A minibinder against the UPF0102 protein ENI80_12210

The target was the UPF0102 protein ENI80_12210 from Gammaproteobacteria, possibly a single domain of it.

Target sequence: MKRKTLKPPHLIQGQLAEKQGYRFLRRQGLRLLERNYNSRYGEIDLIMEDGKTVVFVEVRYRNSTHYGGAIESIDQHKQRRLHHTAEHFLQTQKKYSARPCRFDVIAIGPDKQGNPRVQWIPNAF

Starting binder, 66 residues: MTPLRQMRRINRILQKRGYRPVPRTADGDIVFDLYRLDGSARDPEEAKSRYLKRLSAEELEALMAQ

Here is the predicted structure of the unmutated complex.
């Protein structure tokens, strides 16, 4: 093999999408609190601050060419894990525990013209 | 009830009715920017393109009761 593949393509796209999502939210004025926050219940990609609101962010890569219909809601099992992980963060971070909070979804992938596009769904679930 | 659980309940009630309330802070108060969930907007940035109005907490509770 003359050429090496460092990582599977879907892992590389996920890491790029998370970086793009972070940069997008920074441009919207959100501040980063944590990245890849882990608990025994699951993992949250980004935890951001929007004013006084704590924002738990799931970043997803769109891998479908069907524009408009390619974005699906996060399934209930994933939502439950995200909620439990968010509770863990709030319980361990006293200064955020009483703040308003929400879950945002960032979907990233090409539009019809093949250009990178960010879809931001505030308070998605 | 925690703020996280409150938001989960609000979302469950209002999403069935095609609404997405987004909690914000304005002048120290909690407010909600109300959006449509469906894809009626033409713009690919649909999450923001169906903004309806800003609600106080009291107005949100009234909406939930309808």
């Amino acid at each position: 093999m003359k050429r090496k593949t460092l990582k599977p393509p879907h892992l590389i796209q996920g890491q790029l999408a998370e970086k793009q999502g972070y940069r997008f939210l920074r441009r919207q004025g959100l501040r980063l609190l944590e990245r890849n926050y882990n608990s025994r219940y699951g993992e949250i990609d980004l935890i951001m601050e929007d004013g006084k609101t704590v924002v738990f962010v799931e970043v997803r890569y769109r891998n479908s060419t069907h524009y408009g219909g390619a974005i699906e809601s996060i399934d209930q099992h994933k939502q439950r894990r995200l909620h439990h992980t968010a509770e863990h963060f709030l319980q361990t971070q006293k200064k955020y525990s009483a703040r308003p909070c929400r879950f945002d979804v960032i979907a990233i992938g090409p539009d019809k013209q093949g250009n990178p596009r960010v879809q931001w769904i505030p308070n998605a679930f | 009830m925690t703020p996280l659980r409150q938001m989960r309940r609000i979302n469950r009630i209002l999403q069935k009715r095609g609404y997405r309330p987004v909690p914000r802070t304005a002048d120290g108060d909690i407010v909600f920017d109300l959006y449509r969930l469906d894809g009626s907007a033409r713009d690919p940035e649909e999450a923001k393109s169906r903004y309806l109005k800003r609600l106080s907490a009291e107005e949100l509770e009234a909406l939930m009761a309808q």

The target's site spanned a helix bearing His83, Glu87 and Leu90, a strand around Arg102, the stretch from Ile121 to Phe125, and nearby loops. The binder met it mainly through its first helix and first strand, with a loop around position 45 touching to one side. Structures and outcomes alike were computed, not measured: each swap's effect was inferred from a predicted interface.

Round 1. The binder bearing Asn11Asp + Arg24Lys + Pro44Gln + Glu45Ile was predicted to perform far below the running best, then the starting design. Binder Asn11 had hydrogen-bonded to target Asn123 and the Phe125 backbone, and Arg24 had formed a salt bridge with target Asp50. In the binder's loop, Pro44 had rested on target Tyr67 and Glu45 had paired with target Arg117. The variant could not be placed reliably, and no single swap could be blamed.

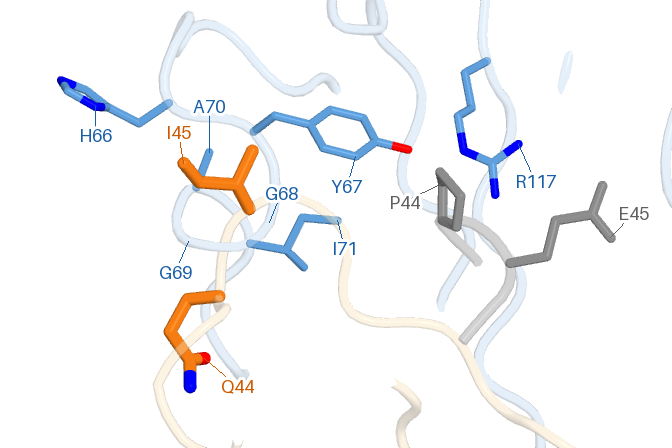
Glu45Ile and Pro44Gln overlaid on the earlier pose near target Tyr67 and Arg117, with old side chains gray, new ones orange and target residues blue. Only one of the repeated predictions is pictured each time, with dashes for its possible hydrogen bonds; the discussion ignores those that don't recur across predictions.

Round 2. The effect of Pro3Lys on predicted target engagement was a plain reduction. Pro3, at the start of the binder's first helix, had nestled against target Ala98 and Arg99. The new placement was uncertain, but a flexible, positive lysine would plausibly fit poorly beside an arginine, where a compact, neutral ring had sat.

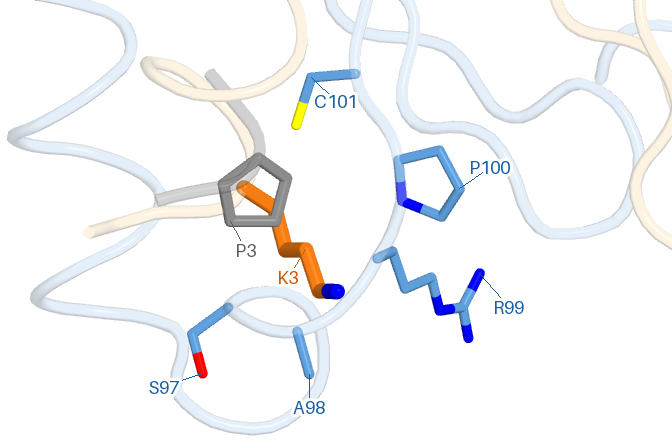
Pro3Lys beside target Ala98, Arg99 and Pro100.

Round 3. Following Pro21Glu, the target was expected to be bound far more weakly than by the running best. Pro21, in the binder's first strand, had made a backbone hydrogen bond to target Asn123, and the variant found no dependable pose. Glutamate has the same backbone carbonyl, so the loss may have come from giving up the ring that held it in position.

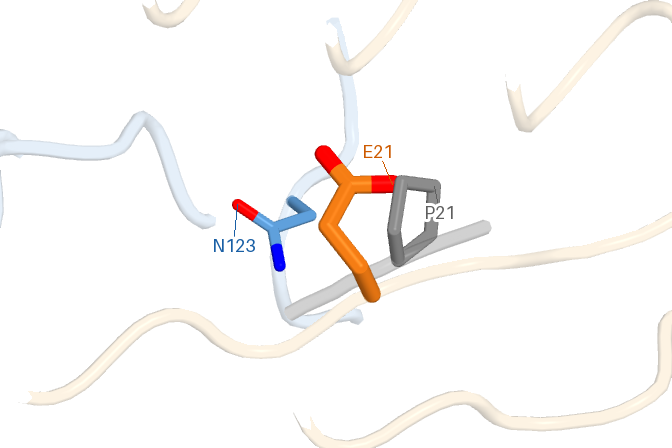
Pro21Glu beside target Asn123.

Round 4. When Leu4Tyr + Met7Val + Pro21Tyr + Ala47Val was modeled, the complex was greatly destabilized, leaving no trustworthy arrangement. Binder Leu4 had filled a largely hydrophobic patch including target Ala86, Leu90 and Phe103, where tyrosine may have been too bulky. Met7 had only grazed the target, and Ala47 had no lasting contact. Removing Pro21 could also have accounted for the result.

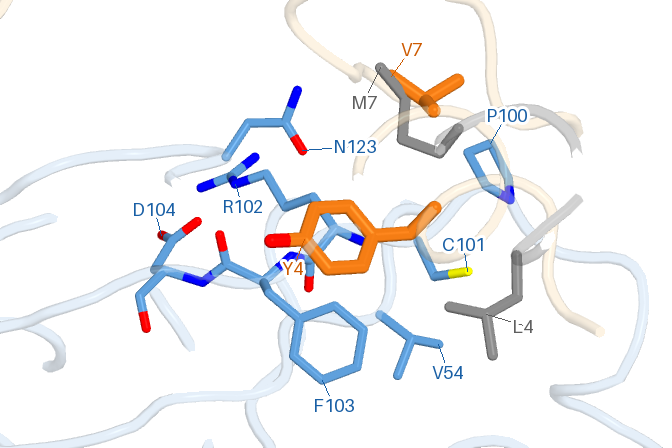
Leu4Tyr and Met7Val overlaid on the earlier pose near target Cys101, Phe103 and Asn123.

Round 5. Asn11Asp was modeled alone, and it appeared to impair binding severely. The binder's amide had hydrogen-bonded to target Asn123 and the Phe125 backbone, whereas the variant had no credible pose. Aspartate is almost the same shape, but it is charged and its side chain cannot donate a hydrogen bond, which suggested that a neutral donor was needed here. This swap alone could have explained round 1.

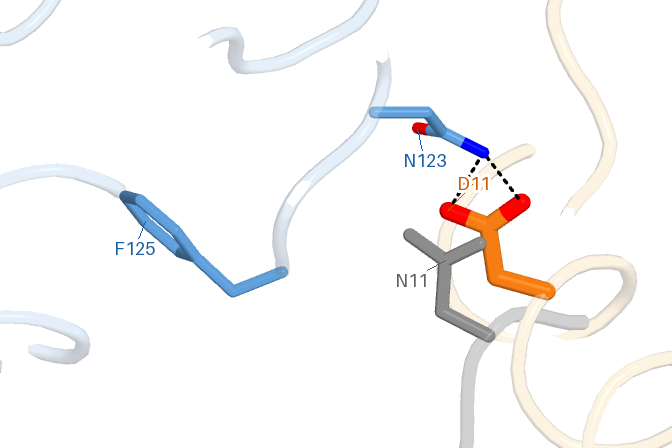
Asn11Asp beside target Asn123 and Phe125.

Round 6. The binder bearing Asp43Asn was predicted to perform like the running best, and the swap was not kept. Asp43, in the binder's loop, had no stable partner, and asparagine merely brushed target Gly68. Exchanging acid and amide probably mattered little where neither was engaged.

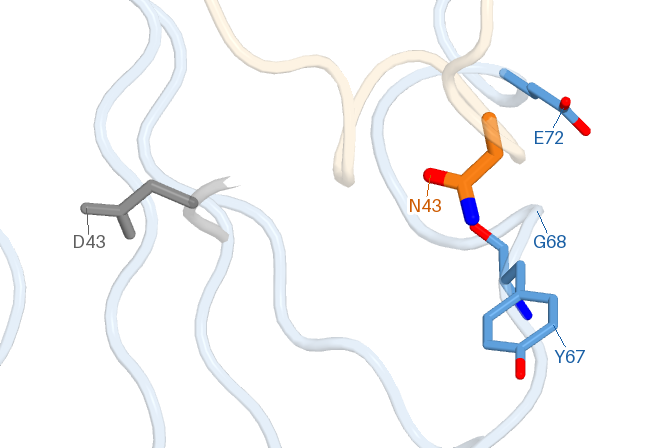
Asp43Asn near target Tyr67, Gly68 and Glu72, with the old binder overlaid on the new pose.

Round 7. With Pro23Arg, predicted target engagement fell sharply. Pro23, in the binder's first strand, had packed against target Arg102 and Asn123 and bonded through its backbone to Arg102. No reliable pose emerged. The swap removed a rigid ring and introduced a long positive side chain next to a positive target residue, either of which could have hurt.

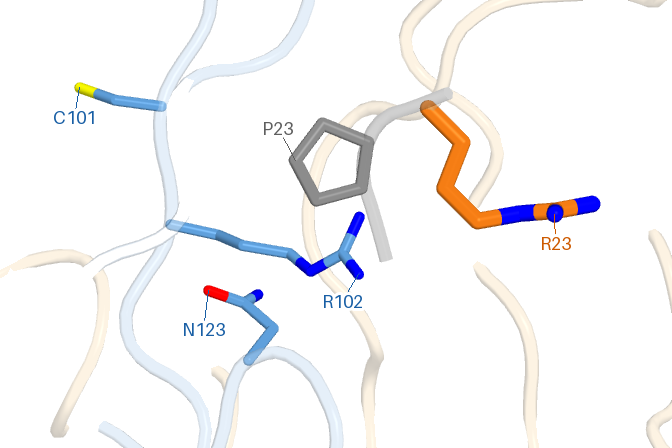
Pro23Arg overlaid on the earlier pose beside target Arg102 and Asn123.

Round 8. Following Pro21Leu, predicted binding was much weaker than that of the running best. The binder again lacked a dependable placement, so its backbone bond to target Asn123 could not be assessed. Since hydrophobic leucine fared as poorly as charged glutamate, proline's restraint on the backbone seemed the likelier requirement.

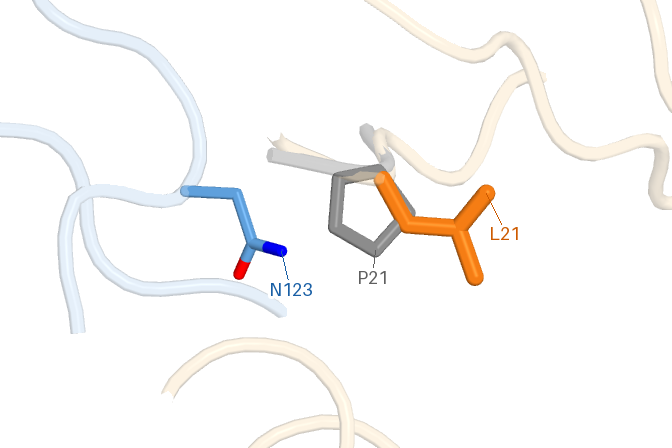
Pro21Leu overlaid on the earlier pose beside target Asn123.

Round 9. When Arg5Thr + Asn11Tyr + Arg20Gly + Ala47Pro was modeled, the complex was strongly destabilized and its geometry became uncertain. Binder Arg5 had formed a salt bridge with target Glu87, Asn11 had bonded to target Asn123 and Phe125, and Arg20 had lain along target Ile121 and Asn123. Only Ala47 had been unengaged. With so much changed, the cost could not be apportioned.

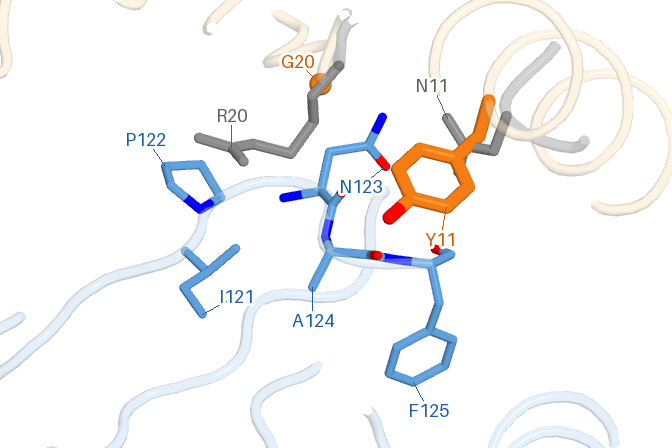
Asn11Tyr and Arg20Gly overlaid on the earlier pose along target Ile121 to Phe125.

Round 10. Arg20Ala, modeled by itself, appeared to weaken binding greatly. Besides packing on target Ile121 and Asn123, this arginine in the binder's first strand had hydrogen-bonded to the backbone of target Pro122. The variant could not be positioned with confidence. Alanine, like the glycine in round 9, presumably lacked the reach to replace those contacts.

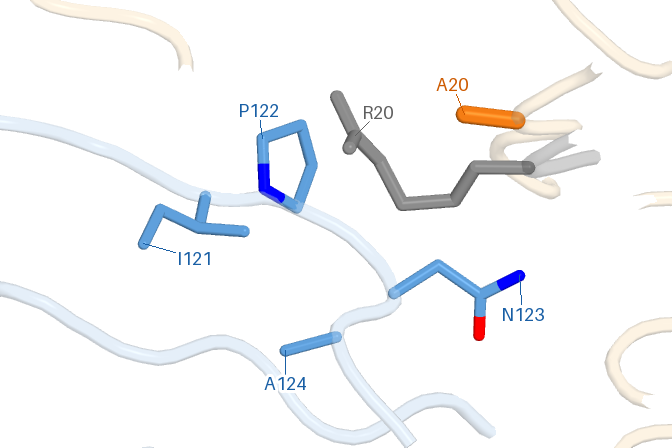
Arg20Ala beside target Ile121, Pro122 and Asn123.

Round 11. The binder bearing Val22Ile was predicted to underperform the running best. Val22, between the prolines of the binder's first strand, had touched target Arg102 and Pro122, while isoleucine kept only Pro122. One added carbon was enough for a clear loss, suggesting a closely fitted space.

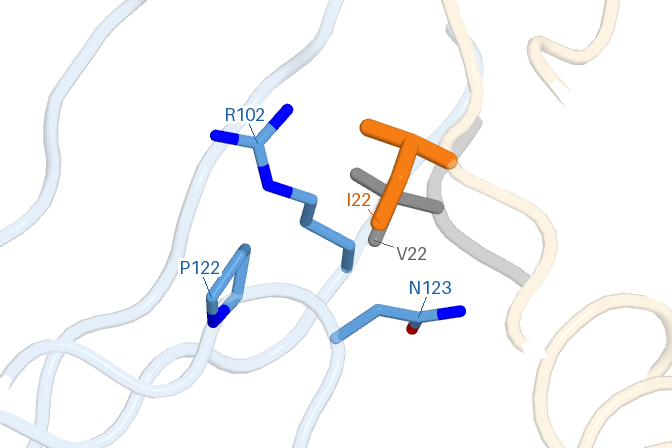
Val22Ile beside target Arg102, Pro122 and Asn123.

Round 12. The effect of Arg8Gln + Asp29Glu + Pro44Arg + Met64Leu was a large drop in predicted engagement, with no convincing pose. Binder Arg8 had packed on target His83 and Pro44 on target Tyr67, while Asp29 and Met64 had no regular partners. An arginine at position 44 might have been repelled by target Arg117, but that swap was not isolated.

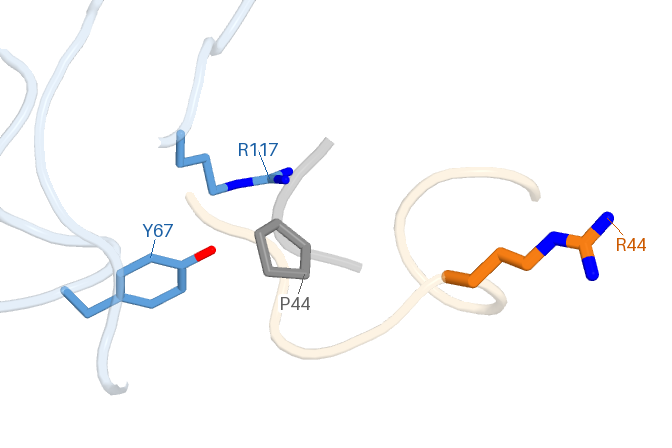
Pro44Arg overlaid on the earlier pose near target Tyr67 and Arg117.

Round 13. Following Met7Gln, the target was expected to be bound far better, and this variant became the running best. Both side chains at this position in the binder's first helix only grazed target Cys101 and Asn123, so the contacts did not explain the gain. A neutral amide may have suited the polar surroundings near Asn123.

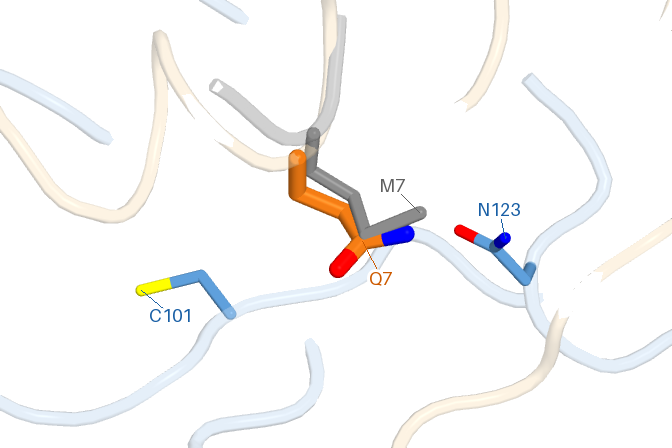
Met7Gln near target Cys101 and Asn123.

Round 14. When Arg8Pro + Asn11Asp + Arg42Tyr + Asp43Gly was modeled, the complex was heavily destabilized and no reliable placement remained. In the running best, binder Arg8 had rested on target His83, Arg42 had brushed target Ser73, and Asp43 had packed on target Ile71. Asn11Asp had already been very costly alone, and a proline within the first helix probably added strain.

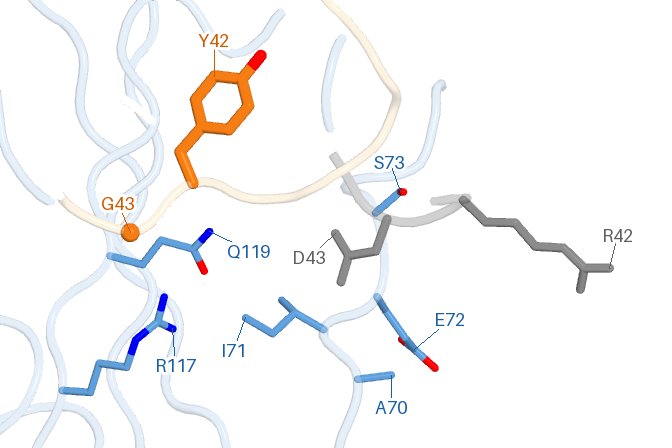
Asp43Gly and Arg42Tyr overlaid on the earlier pose near target Ile71 and Ser73.

Round 15. Arg24Lys + Ile30Pro + Glu45Met + Glu46Gln appeared in the model to enhance binding greatly, and all four swaps joined Gln7 in the running best. Binder Glu45, which by then had contacted target Arg60, Gln119 and Ile121, gave way to a methionine packing on Ile74, Ala124 and Phe125. Where Glu46 had only skimmed the surface, Gln46 hydrogen-bonded to target Ser73 and the Ile71 backbone, and binder Asp43 also bonded to Ser73. Lys24 kept the salt bridge to target Asp50 without arginine's close approach to the like-charged Arg102. Meanwhile, position 30 lost its contact with target Pro100, and binder Arg20 left Asn123. Better loop packing and less repulsion were plausible causes, though no swap was isolated.

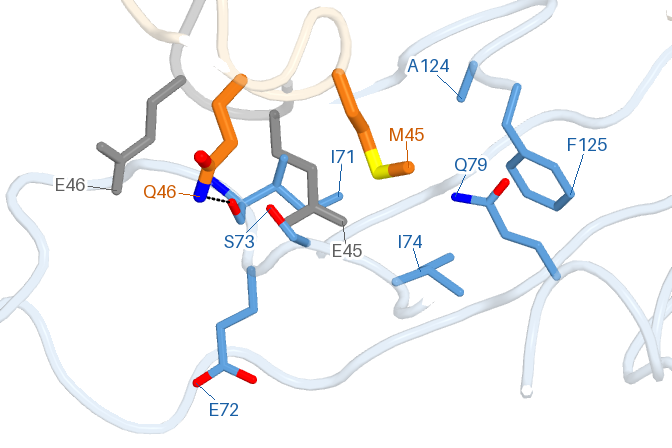
Glu45Met and Glu46Gln near target Ile71, Ser73, Ile74 and Phe125, with the old binder overlaid on the new pose.

Round 16. The binder bearing Pro3Asp + Arg5Tyr + Pro21Leu + Thr25Ile was predicted to fall far short of the running best, and its pose was unresolved. Binder Thr25 had hydrogen-bonded to the backbone of target Lys52, which an isoleucine side chain cannot do. The swaps also removed the ring against target Ala98 and the charge paired with target Glu87. Pro21Leu, so damaging alone, may have been sufficient.

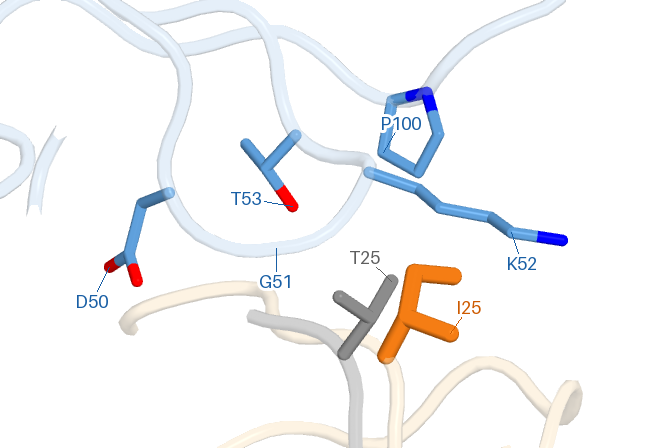
Thr25Ile near target Asp50, Lys52 and Thr53.

Round 17. With Pro3Met + Arg5Ala + Arg8Leu + Val22Glu, predicted engagement was much reduced. Binder Met3 made a backbone bond to target Ser97 but left Arg99, Ala5 lost the salt bridge to Glu87, and Leu8 still packed on His83. Glu22 traded valine's packing for a salt bridge with target Arg102. Nearby, binder Asn11 lost its bond to Phe125, and Pro23 its bond to Arg102. The new contacts apparently could not make up for those disturbed.

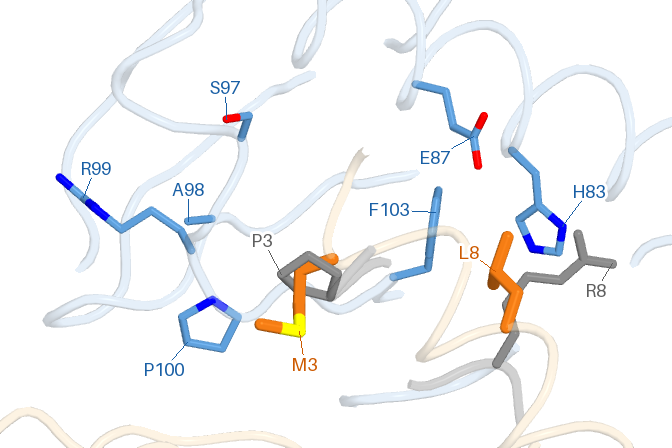
Pro3Met and Arg8Leu near target His83, Ser97, Ala98 and Arg99.

Round 18. Following Tyr35Gln, the target was expected to be held far less well. Neither side chain at this position in the binder's second strand kept contact with the target. Yet the pose shifted, and despite some new contacts, binder Val22 came away from target Arg102, Pro122 and Asn123. The aromatic ring may have supported the binder's own fold, and through it the neighboring strand.

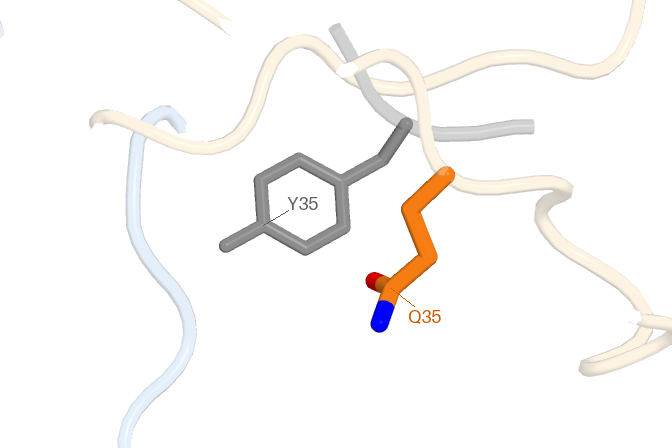
Tyr35Gln, with no target residue close enough to be drawn.

Round 19. When Leu4His + Gln7Asp + Gln15Ala + Pro21Ala was modeled, the complex was severely destabilized, with no dependable pose. Polar histidine replaced the binder's leucine against target Leu90 and Phe103, and aspartate put a charge near target Cys101 and Asn123. Gln15 had only lightly touched the target's end. Pro21 was also removed, so the cause stayed ambiguous.

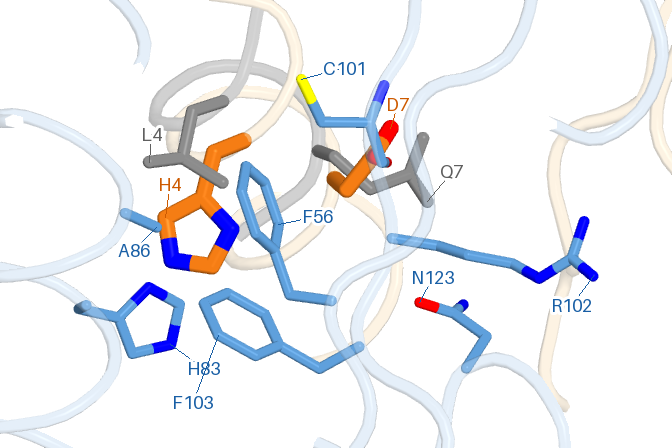
Leu4His and Gln7Asp overlaid on the earlier pose near target Ala86, Phe103 and Asn123.

The best design overall came from round 15 and carried Met7Gln + Arg24Lys + Ile30Pro + Glu45Met + Glu46Gln. Its interface was confidently modeled, and it was predicted to bind far better than the start.

Final binder: MTPLRQQRRINRILQKRGYRPVPKTADGDPVFDLYRLDGSARDPMQAKSRYLKRLSAEELEALMAQ

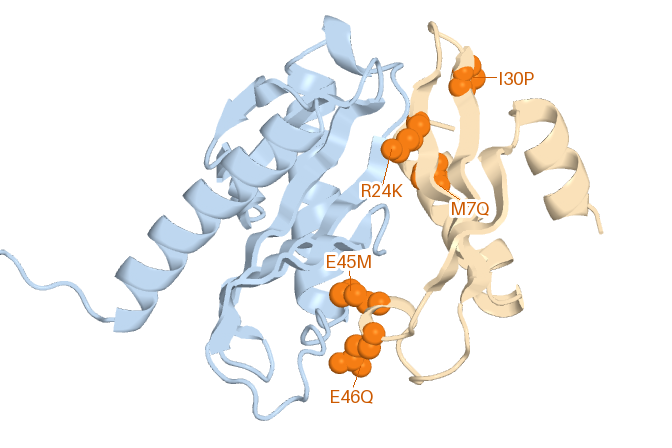
The whole final complex, with the target pale blue, the binder pale orange and side chains that differ from the start as orange spheres.

The predictions favored a binder that fitted closely around target Arg102 and Asn123. In the binder's first strand, that meant rigid prolines at 21 and 23 with a small hydrophobic valine between them. In its first helix, it meant neutral amides at 7 and 11 and a compact proline at 3. Arg20 mattered in the starting design, though it was not among the final contacts, and Tyr35 seemed to contribute from outside the interface.

Other preferences rested on contacts and combined swaps, and were less certain. In the helix, they were an aliphatic Leu4 against target Leu90 and Phe103, a positive Arg5 for Glu87, and Arg8 lying on His83. In the strand, they were Lys24 for target Asp50 and a hydroxyl at 25 for the Lys52 backbone. In the loop, they were hydrophobic Met45 against target Ile74 and Phe125, with hydrogen-bonding Asp43 and Gln46 toward Ser73.

The predictions argued against an acid at binder position 11, positive side chains at 3 or 23, extra bulk at 22, shortening Arg20, and replacing Pro21 or Tyr35.